# Mutating an antibody Fv against a Kunitz-type inhibitor

The target is the Kunitz-type serine protease inhibitor LmKTT-1c-like from Galleria mellonella, or possibly one domain of it. The binder is an antibody Fv with a heavy chain (HC) and a light chain (LC), each numbered sequentially. All structures and effects described here come from computational prediction, not measurement.

Target: MYKLIVLMAFLFLHATACDDDDEDDDEPDICNLRLDVGSGSESITRYGFIGSRGCIPFTYKGNGGNANNFSTRSACHRFCIY

Starting design: VH: QVQLQESGPGLVKPSETLSLTCTVSGGSISIEWPWVGWIRQPPGKGLEWIGSIDYDGSTSYNPSLKSRVTISVDTSKNQFSLKMNSMTAADTAVYYCAREELLVDEEHGRVTPQLFAYWGQGTLVTVSS VL: QSALTQPPSVSGAPGQRVAISCTGSSASIGDYEDVHWYQQLPRTAPKLLIYGNDERPSGVPDRFSGSQSGTSASLVITGLQPEDEADYFCQSYDDSLDADVFGTGTKVTVL

Backbone model:
Amino acid sequence: MYKLIVLMAFLFLHATACDDDDEDDDEPDICNLRLDVGSGSESITRYGFIGSRGCIPFTYKGNGGNANNFSTRSACHRFCIY
Amino acid sequence: QVQLQESGPGLVKPSETLSLTCTVSGGSISIEWPWVGWIRQPPGKGLEWIGSIDYDGSTSYNPSLKSRVTISVDTSKNQFSLKMNSMTAADTAVYYCAREELLVDEEHGRVTPQLFAYWGQGTLVTVSS
Amino acid sequence: QSALTQPPSVSGAPGQRVAISCTGSSASIGDYEDVHWYQQLPRTAPKLLIYGNDERPSGVPDRFSGSQSGTSASLVITGLQPEDEADYFCQSYDDSLDADVFGTGTKVTVL
């Protein structure tokens, strides 16, 4: 369910390719980025999207990582699921 | 040590419902990835994922089986149940439950989910014709 | 739906190298999907052998190694030993199916 909605949204954006101003087209699909705990010594609870398993908590080290990293589960849901 | 044990009838009549239970014991449950999966293997053949469930009751099902499968959890007993309707001879298989893991590559920070780290012994279910 | 494709069997003499391929699609083996490998000894449950394409769990000998390139993965056994005679399965998540998928399985025979 969720992936079909995301795929249709990306296809819709691609179908409007005449809009060359959309810099988001050059970025990786955030929800498909592999979760990355980063580096450092912190122990911070973050949320990331994983396929059919949804938005899951993981322990972030405080530095680096990637954009599949949300401060709350609801932020992850809003971005990757809804 | 984490242990999983499947239980249920070894024989099911065609068109009836299979009901299996998986009891998880030992070890700590992963807070970050508390999923248990059901996987089956017809005799002499490969593995097929049936579905998975977490301790909060969220489910994920193999789309080819979803219309006849229900997976549930009783957290007070650490038990996971599989029900599969409308059984046929093609459903004769060894049925496994397995605890999933989320593993971190400390060197690169990579998180690897959706792997089946601990398996039960499996239980043979025969659908008699 | 689609399983990952593996050769039905491979064989080798003790001490030799064998390789098992696992072929999928861009949705099942690719930039964001890891491949895991399981060893199933006769009459036993599968056991995790390799995870995350190339990582070995504690207790798995270093003669087992994994790799991934494009839409394919490979399990290599070097220094083949009689106890390596088993069935081997790859597994990944298929993004197009929204499902975990296993390979068709490979029987390794030690001659």
């Amino acid at each position: 369910m969720y992936k079909l909605i995301v795929l249709m949204a990306f296809l819709f954006l691609h179908a409007t390719a005449c809009d060359d101003d959309d810099e988001d087209d050059d970025e990786p699909d955030i929800c498909n980025l592999r979760l990355d705990v980063g580096s450092g010594s912190e122990s911070i609870t973050r949320y990331g999207f994983i396929g059919s398993r949804g938005c899951i908590p993981f322990t972030y080290k405080g530095n680096g990582g990637n954009a599949n990293n949300f401060s709350t589960r609801s932020a992850c849901h809003r971005f990757c699921i809804y | 040590q984490v242990q999983l044990q499947e239980s249920g009838p070894g024989l099911v009549k065609p068109s009836e419902t299979l009901s299996l239970t998986c009891t998880v014991s030992g070890g700590s449950i992963s807070i970050e990835w508390p999923w248990v999966g059901w996987i089956r293997q017809p005799p002499g053949k490969g593995l097929e994922w049936i579905g998975s469930i977490d301790y909060d009751g969220s489910t994920s099902y193999n789309p080819s089986l979803k219309s006849r499968v229900t997976i549930s959890v009783d957290t007070s007993k650490n038990q996971f149940s599989l029900k599969m309707n409308s059984m046929t001879a093609a459903d004769t298989a060894v049925y496994y439950c397995a605890r999933e893991e989320l593993l971190v590559d400390e060197e690169h920070g990579r998180v690897t989910p959706q792997l089946f780290a601990y398996w039960g012994q499996g239980t043979l279910v025969t659908v008699s014709s | 739906q689609s399983a990952l494709t593996q050769p039905p069997s491979v064989s080798g003499a003790p001490g030799q190298r064998v390789a098992i391929s696992c072929t999928g699609s861009s949705a099942s083996i690719g930039d964001y999907e890891d491949v895991h490998w399981y060893q199933q000894l006769p009459r036993t449950a599968p056991k995790l052998l390799i995870y995350g394409n190339d990582e070995r769990p504690s207790g798995v000998p270093d003669r087992f190694s994994g790799s991934q390139s494009g839409t394919s993965a490979s399990l290599v056994i070097t220094g083949l030993q009689p106890e390596d005679e088993a069935d081997y399965f790859c597994q990944s998540y298929d993004d197009s199916l929204d499902a975990d998928v296993f390979g068709t399985g490979t029987k390794v025979t030690v001659l």

The starting design meets the target around two arginines. Target R53, on a strand, forms salt bridges with HC E100 and LC D100, hydrogen bonds to HC S52, and lies against HC W33, W35 and Q114. Target R34, in a loop, pairs with LC D34 and sits close to HC R110. Alongside it, HC G109 and V111 in CDR-H3 make backbone-to-backbone hydrogen bonds with target V37 and L35. Target I50, I56 and F58 add nonpolar surface.

Each trial is built on, and compared with, the best design so far, called the incumbent.

## Trial 1: HC P113M

When introduced into this binder, HC P113M is predicted to impair binding. The CDR-H3 proline rests against target I50, whereas the methionine variant cannot be placed reliably on the target. Methionine is also nonpolar, so the cost may come from its length or from losing the ring that restrains the loop.

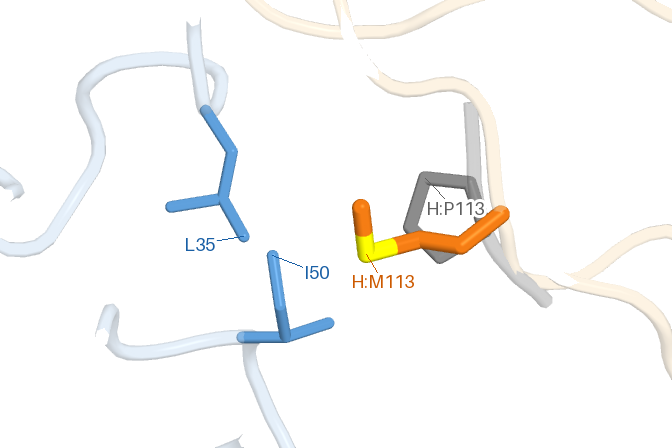
HC P113M near target L35 and I50, with the old side chain gray, the new one orange and target residues blue. Here and below, any dashes link polar atoms that lie close in one sampled model; the text goes by what most predictions agree on, which may be fewer bonds.

## Trial 2: HC E100K

Under HC E100K, predicted binding is worse. This CDR-H3 glutamate forms a salt bridge with target R53, and with lysine no dependable binding mode emerges. The likely reason is that charge reversal turns an attraction into a repulsion.

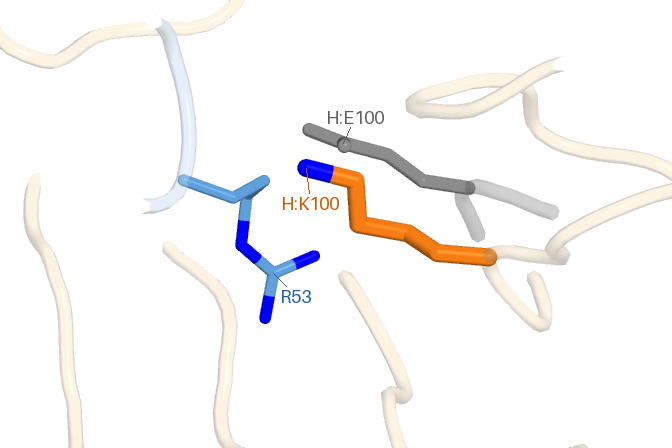
HC E100K beside target R53.

## Trial 3: LC Y32N

Applied to the incumbent, LC Y32N is computed to be about neutral for binding. The CDR-L1 tyrosine lies against target N32 and L33. Asparagine gives up that packing and makes a backbone hydrogen bond with target R34, while LC D31 loses its own. The ring appears dispensable here, and the starting design stays.

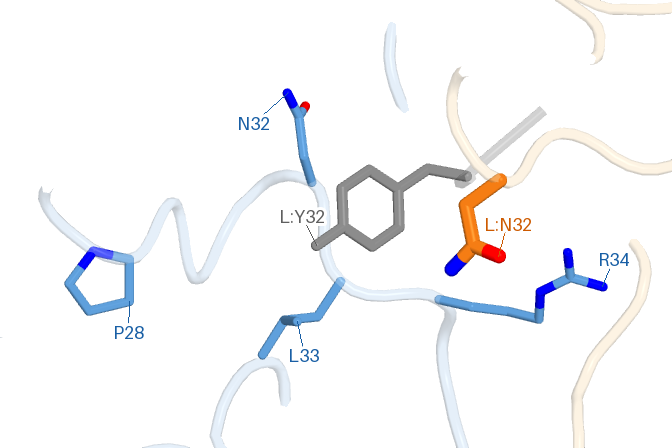
LC Y32N with target P28, N32, L33 and R34.

## Trial 4: HC S60T, LC D31Y and LC D34G

The variant with HC S60T, LC D31Y and LC D34G is expected to bind more weakly than the incumbent. HC S60 in CDR-H2 only grazes target S52 and R53, but both CDR-L1 aspartates engage target R34, D31 by a backbone hydrogen bond and D34 by a salt bridge. The variant's placement is uncertain. Removing negative charge around R34 is a plausible cause, though no mutation is tested alone.

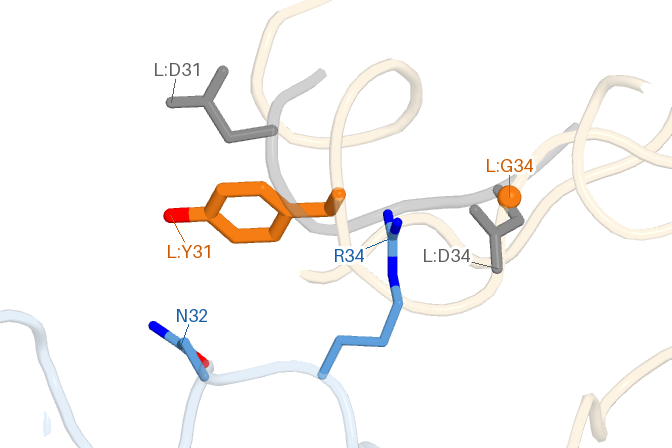
LC D31Y and D34G near target N32 and R34, with the variant laid onto the earlier design's pose.

## Trial 5: HC E32T

Introduced into this binder, HC E32T has little predicted effect on binding. The CDR-H1 glutamate touches target F58 and hydrogen bonds to T59, while the shorter threonine keeps no consistent contact. Those interactions seem to contribute little.

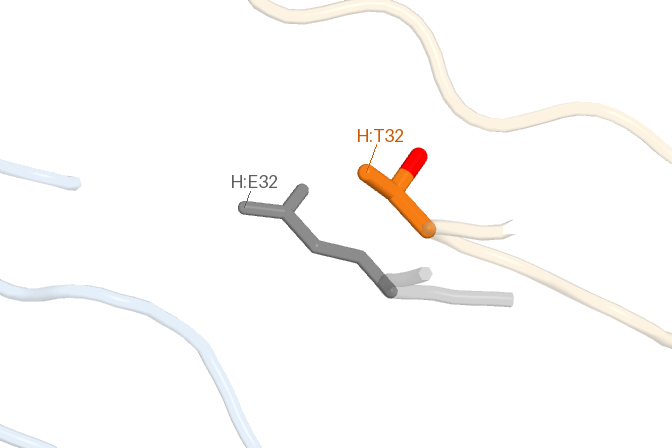
HC E32T, with the old binder laid onto the new pose and no target residue close enough to be drawn.

## Trial 6: HC E32D

Under HC E32D, modelled binding is essentially unaffected. Aspartate keeps the charge but reaches less far, trading the F58 packing and T59 hydrogen bond for a light brush along target I56 to T59. With threonine also tolerated, this position looks peripheral. The starting design remains the incumbent.

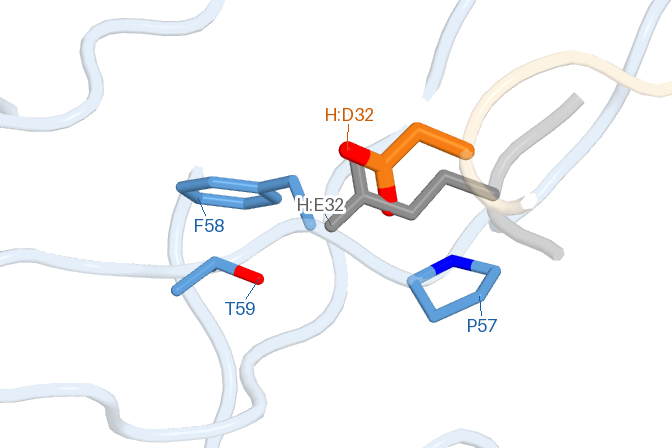
HC E32D with target P57, F58 and T59.

## Trial 7: HC S52N, HC H108F and LC Y93H

Applied together, HC S52N, HC H108F and LC Y93H are predicted to disfavor binding. In the incumbent, HC S52 hydrogen bonds to target R53, HC H108 skims target D36, and LC Y93 in CDR-L3 covers target G51 and S52. The variant finds no convincing orientation, so its contacts cannot show which change is responsible.

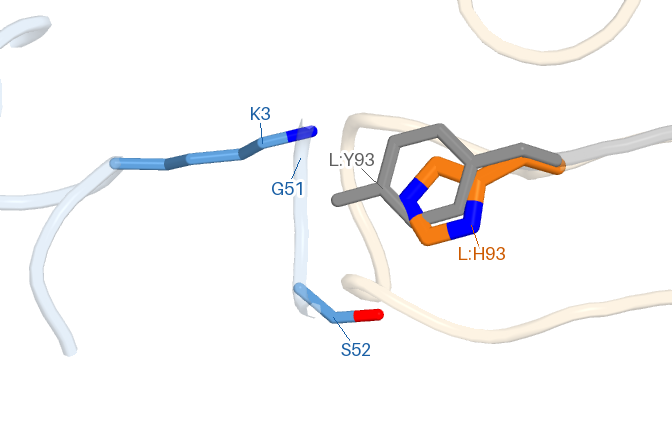
LC Y93H near target K3, G51 and S52, with the variant laid onto the earlier design's pose.

## Trial 8: HC Q114D

The HC Q114D variant has computed binding on par with the incumbent's. The CDR-H3 glutamine lies against target I50 and R53, whereas aspartate hydrogen bonds to target S52. HC S52 loses its bond to target R53, and LC Y32 its packing with target L33. Gains and losses may cancel, and the mutation is not kept.

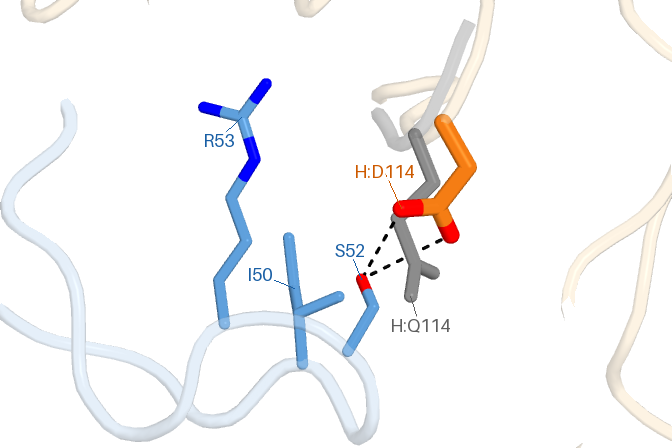
HC Q114D with target I50, S52 and R53.

## Trial 9: HC R110Y

When introduced into this binder, HC R110Y is predicted to improve binding. The CDR-H3 arginine presses against target R34, bringing like charges together. Tyrosine keeps that contact and extends it to target D36, while HC V111 gains packing with target F58. A neutral ring probably offers the target arginine a broad surface without repulsion. This variant becomes the incumbent.

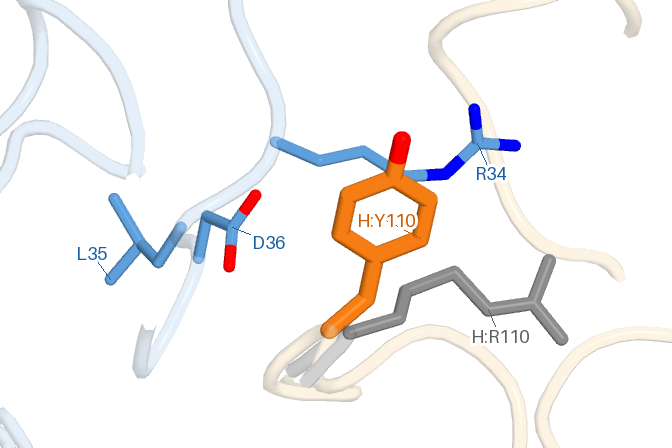
HC R110Y with target R34, L35 and D36.

## Trial 10: HC Q114N

Under HC Q114N, predicted binding is better. In the new incumbent, glutamine hydrogen bonds to target S52 as well as lying against I50 and R53. Asparagine keeps only the hydrogen bond, so the contacts do not explain the gain. The similarly sized aspartate made that bond without benefit, although in a different background. N114 is carried forward with Y110.

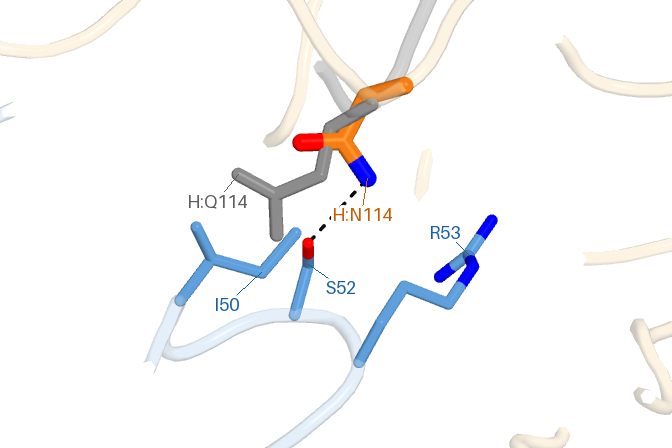
HC Q114N with target I50, S52 and R53.

## Trial 11: HC V111M

Applied to the incumbent, HC V111M is computed to disfavor binding. Both side chains touch target L35 and F58, and the backbone pairing with L35 survives. Methionine also reaches target V37, but HC V104 loses its contact there. The longer chain may displace its neighbor, and it lacks valine's preference for an extended backbone. Valine stays.

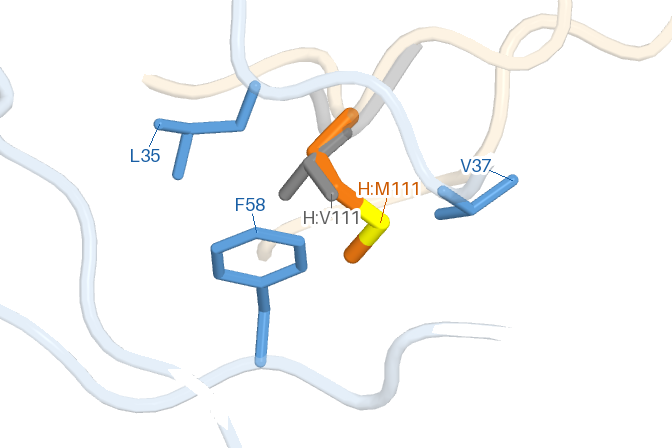
HC V111M with target L35, V37 and F58.

## Trial 12: HC I31T, HC Y110H and LC D100A

The variant with HC I31T, HC Y110H and LC D100A is expected to bind far more weakly than the incumbent. HC I31 has only marginal contact with target P57 and R73, but HC Y110 covers target R34 and D36, and LC D100 forms a salt bridge with target R53. No reliable complex is predicted. Disturbing both arginine sites at once could explain the drop, but the individual contributions are unknown.

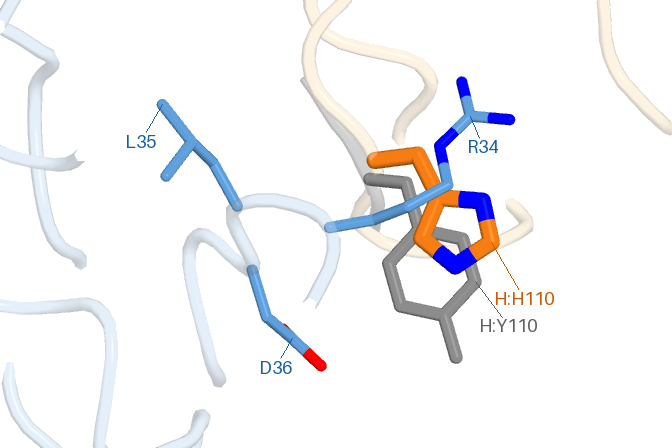
HC Y110H with target R34, L35 and D36.

## Trial 13: HC I31V, HC S52R and LC Y32W

Introduced together, HC I31V, HC S52R and LC Y32W leave predicted binding about the same. HC V31 loses the isoleucine's faint contacts, and LC W32, like the tyrosine, just brushes target N32 and R34. HC R52 replaces serine's hydrogen bond to target R53 with one to the backbone of target S52, and lies against R53 despite their like charges.

The pose shifts, bringing HC Y55 into packing and hydrogen bonding with target R73, and letting HC N114 bond to target R53. These gains may offset the repulsion. The incumbent is unchanged.

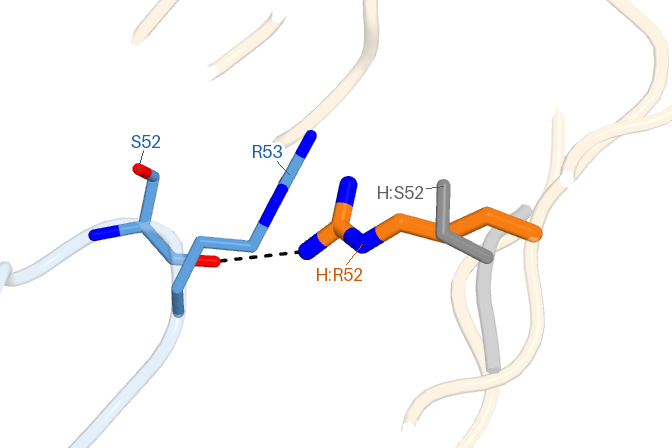
HC S52R with target S52 and R53.

## Trial 14: HC L103Q, HC D105N and HC N114H

Under HC L103Q, D105N and N114H, predicted binding is far better. CDR-H3 positions 103 and 105 make no lasting target contact before or after. H114 keeps the hydrogen bond to target S52 and adds one to R53. Target R34 gains a backbone hydrogen bond with HC V111 and packing with LC Y32, while target R53 loses its bond to HC S52 and its salt bridge with LC D100.

Histidine, able to donate and accept hydrogen bonds, is a plausible contributor, but the other mutations could act through loop shape or charge. All three enter the incumbent.

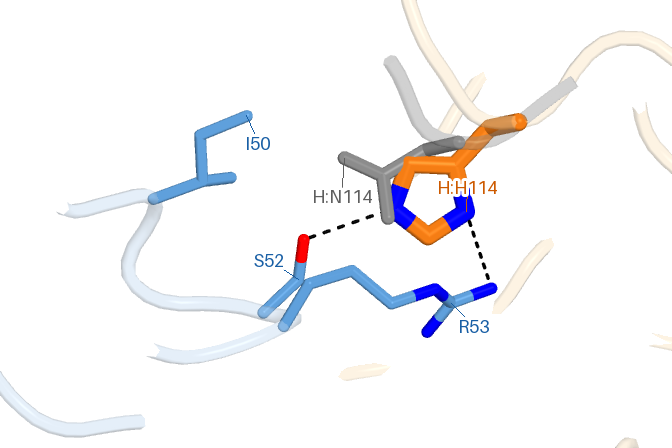
HC N114H with target I50, S52 and R53.

## Trial 15: HC E101P

Applied to the incumbent, HC E101P is predicted to disfavor binding. Neither residue holds a target contact, yet the interface rearranges. HC W33 loses target R53 and I56, and HC V111 its backbone bond with target R34. In exchange, HC W35 meets target I56, HC S52 bonds to target R53, and HC S60 bonds to the backbone of target S52. Proline probably distorts the base of CDR-H3 at a cost these contacts do not repay. It is not kept.

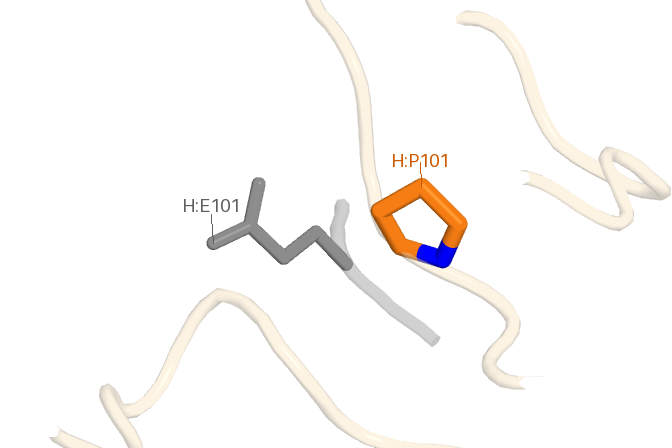
HC E101P, with no target residue close enough to be drawn.

## The final design

The best design comes from trial 14 and differs from the start by HC L103Q, D105N, R110Y and Q114H. Its interface is confidently modelled, and its predicted binding is far better than the starting design's.

Final design: VH: QVQLQESGPGLVKPSETLSLTCTVSGGSISIEWPWVGWIRQPPGKGLEWIGSIDYDGSTSYNPSLKSRVTISVDTSKNQFSLKMNSMTAADTAVYYCAREELQVNEEHGYVTPHLFAYWGQGTLVTVSS VL: QSALTQPPSVSGAPGQRVAISCTGSSASIGDYEDVHWYQQLPRTAPKLLIYGNDERPSGVPDRFSGSQSGTSASLVITGLQPEDEADYFCQSYDDSLDADVFGTGTKVTVL

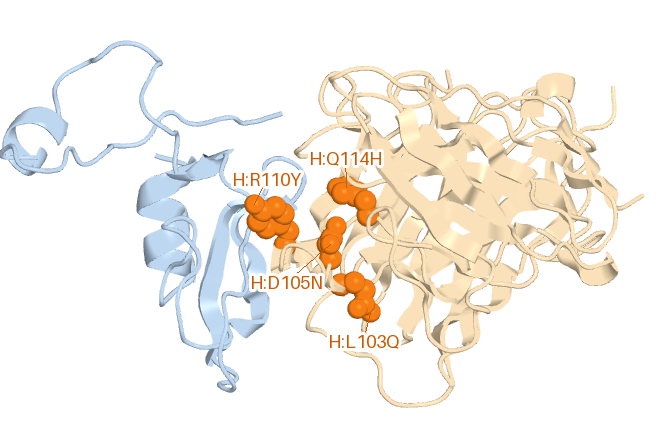
The final complex, with the target pale blue, the binder pale orange and side chains that differ from the start as orange spheres.

## What this target wants from a binder

The predictions favor acidic and aromatic partners for both target arginines. For R53, that means glutamate at HC 100, tryptophans at HC 33 and 35, and a neutral hydrogen-bonding side chain at HC 114 that also reaches target S52, beside LC Y93. Asparagine helps at HC 114 on its own, and histidine belongs to the best combination. For R34, it means aspartate at LC 34 and a neutral ring, tyrosine, at HC 110.

They also favor preserving the backbone pairing of HC G109 and V111 with target V37 and L35, with compact valines at HC 104 and 111. HC 32 and LC 32 tolerate change, and the best design does without the LC D100 salt bridge.

The predictions disfavor lysine at HC 100, arginine at HC 110, methionine at HC 111 or 113, and proline at HC 101, where even a residue that does not touch the target appears to shape the interface.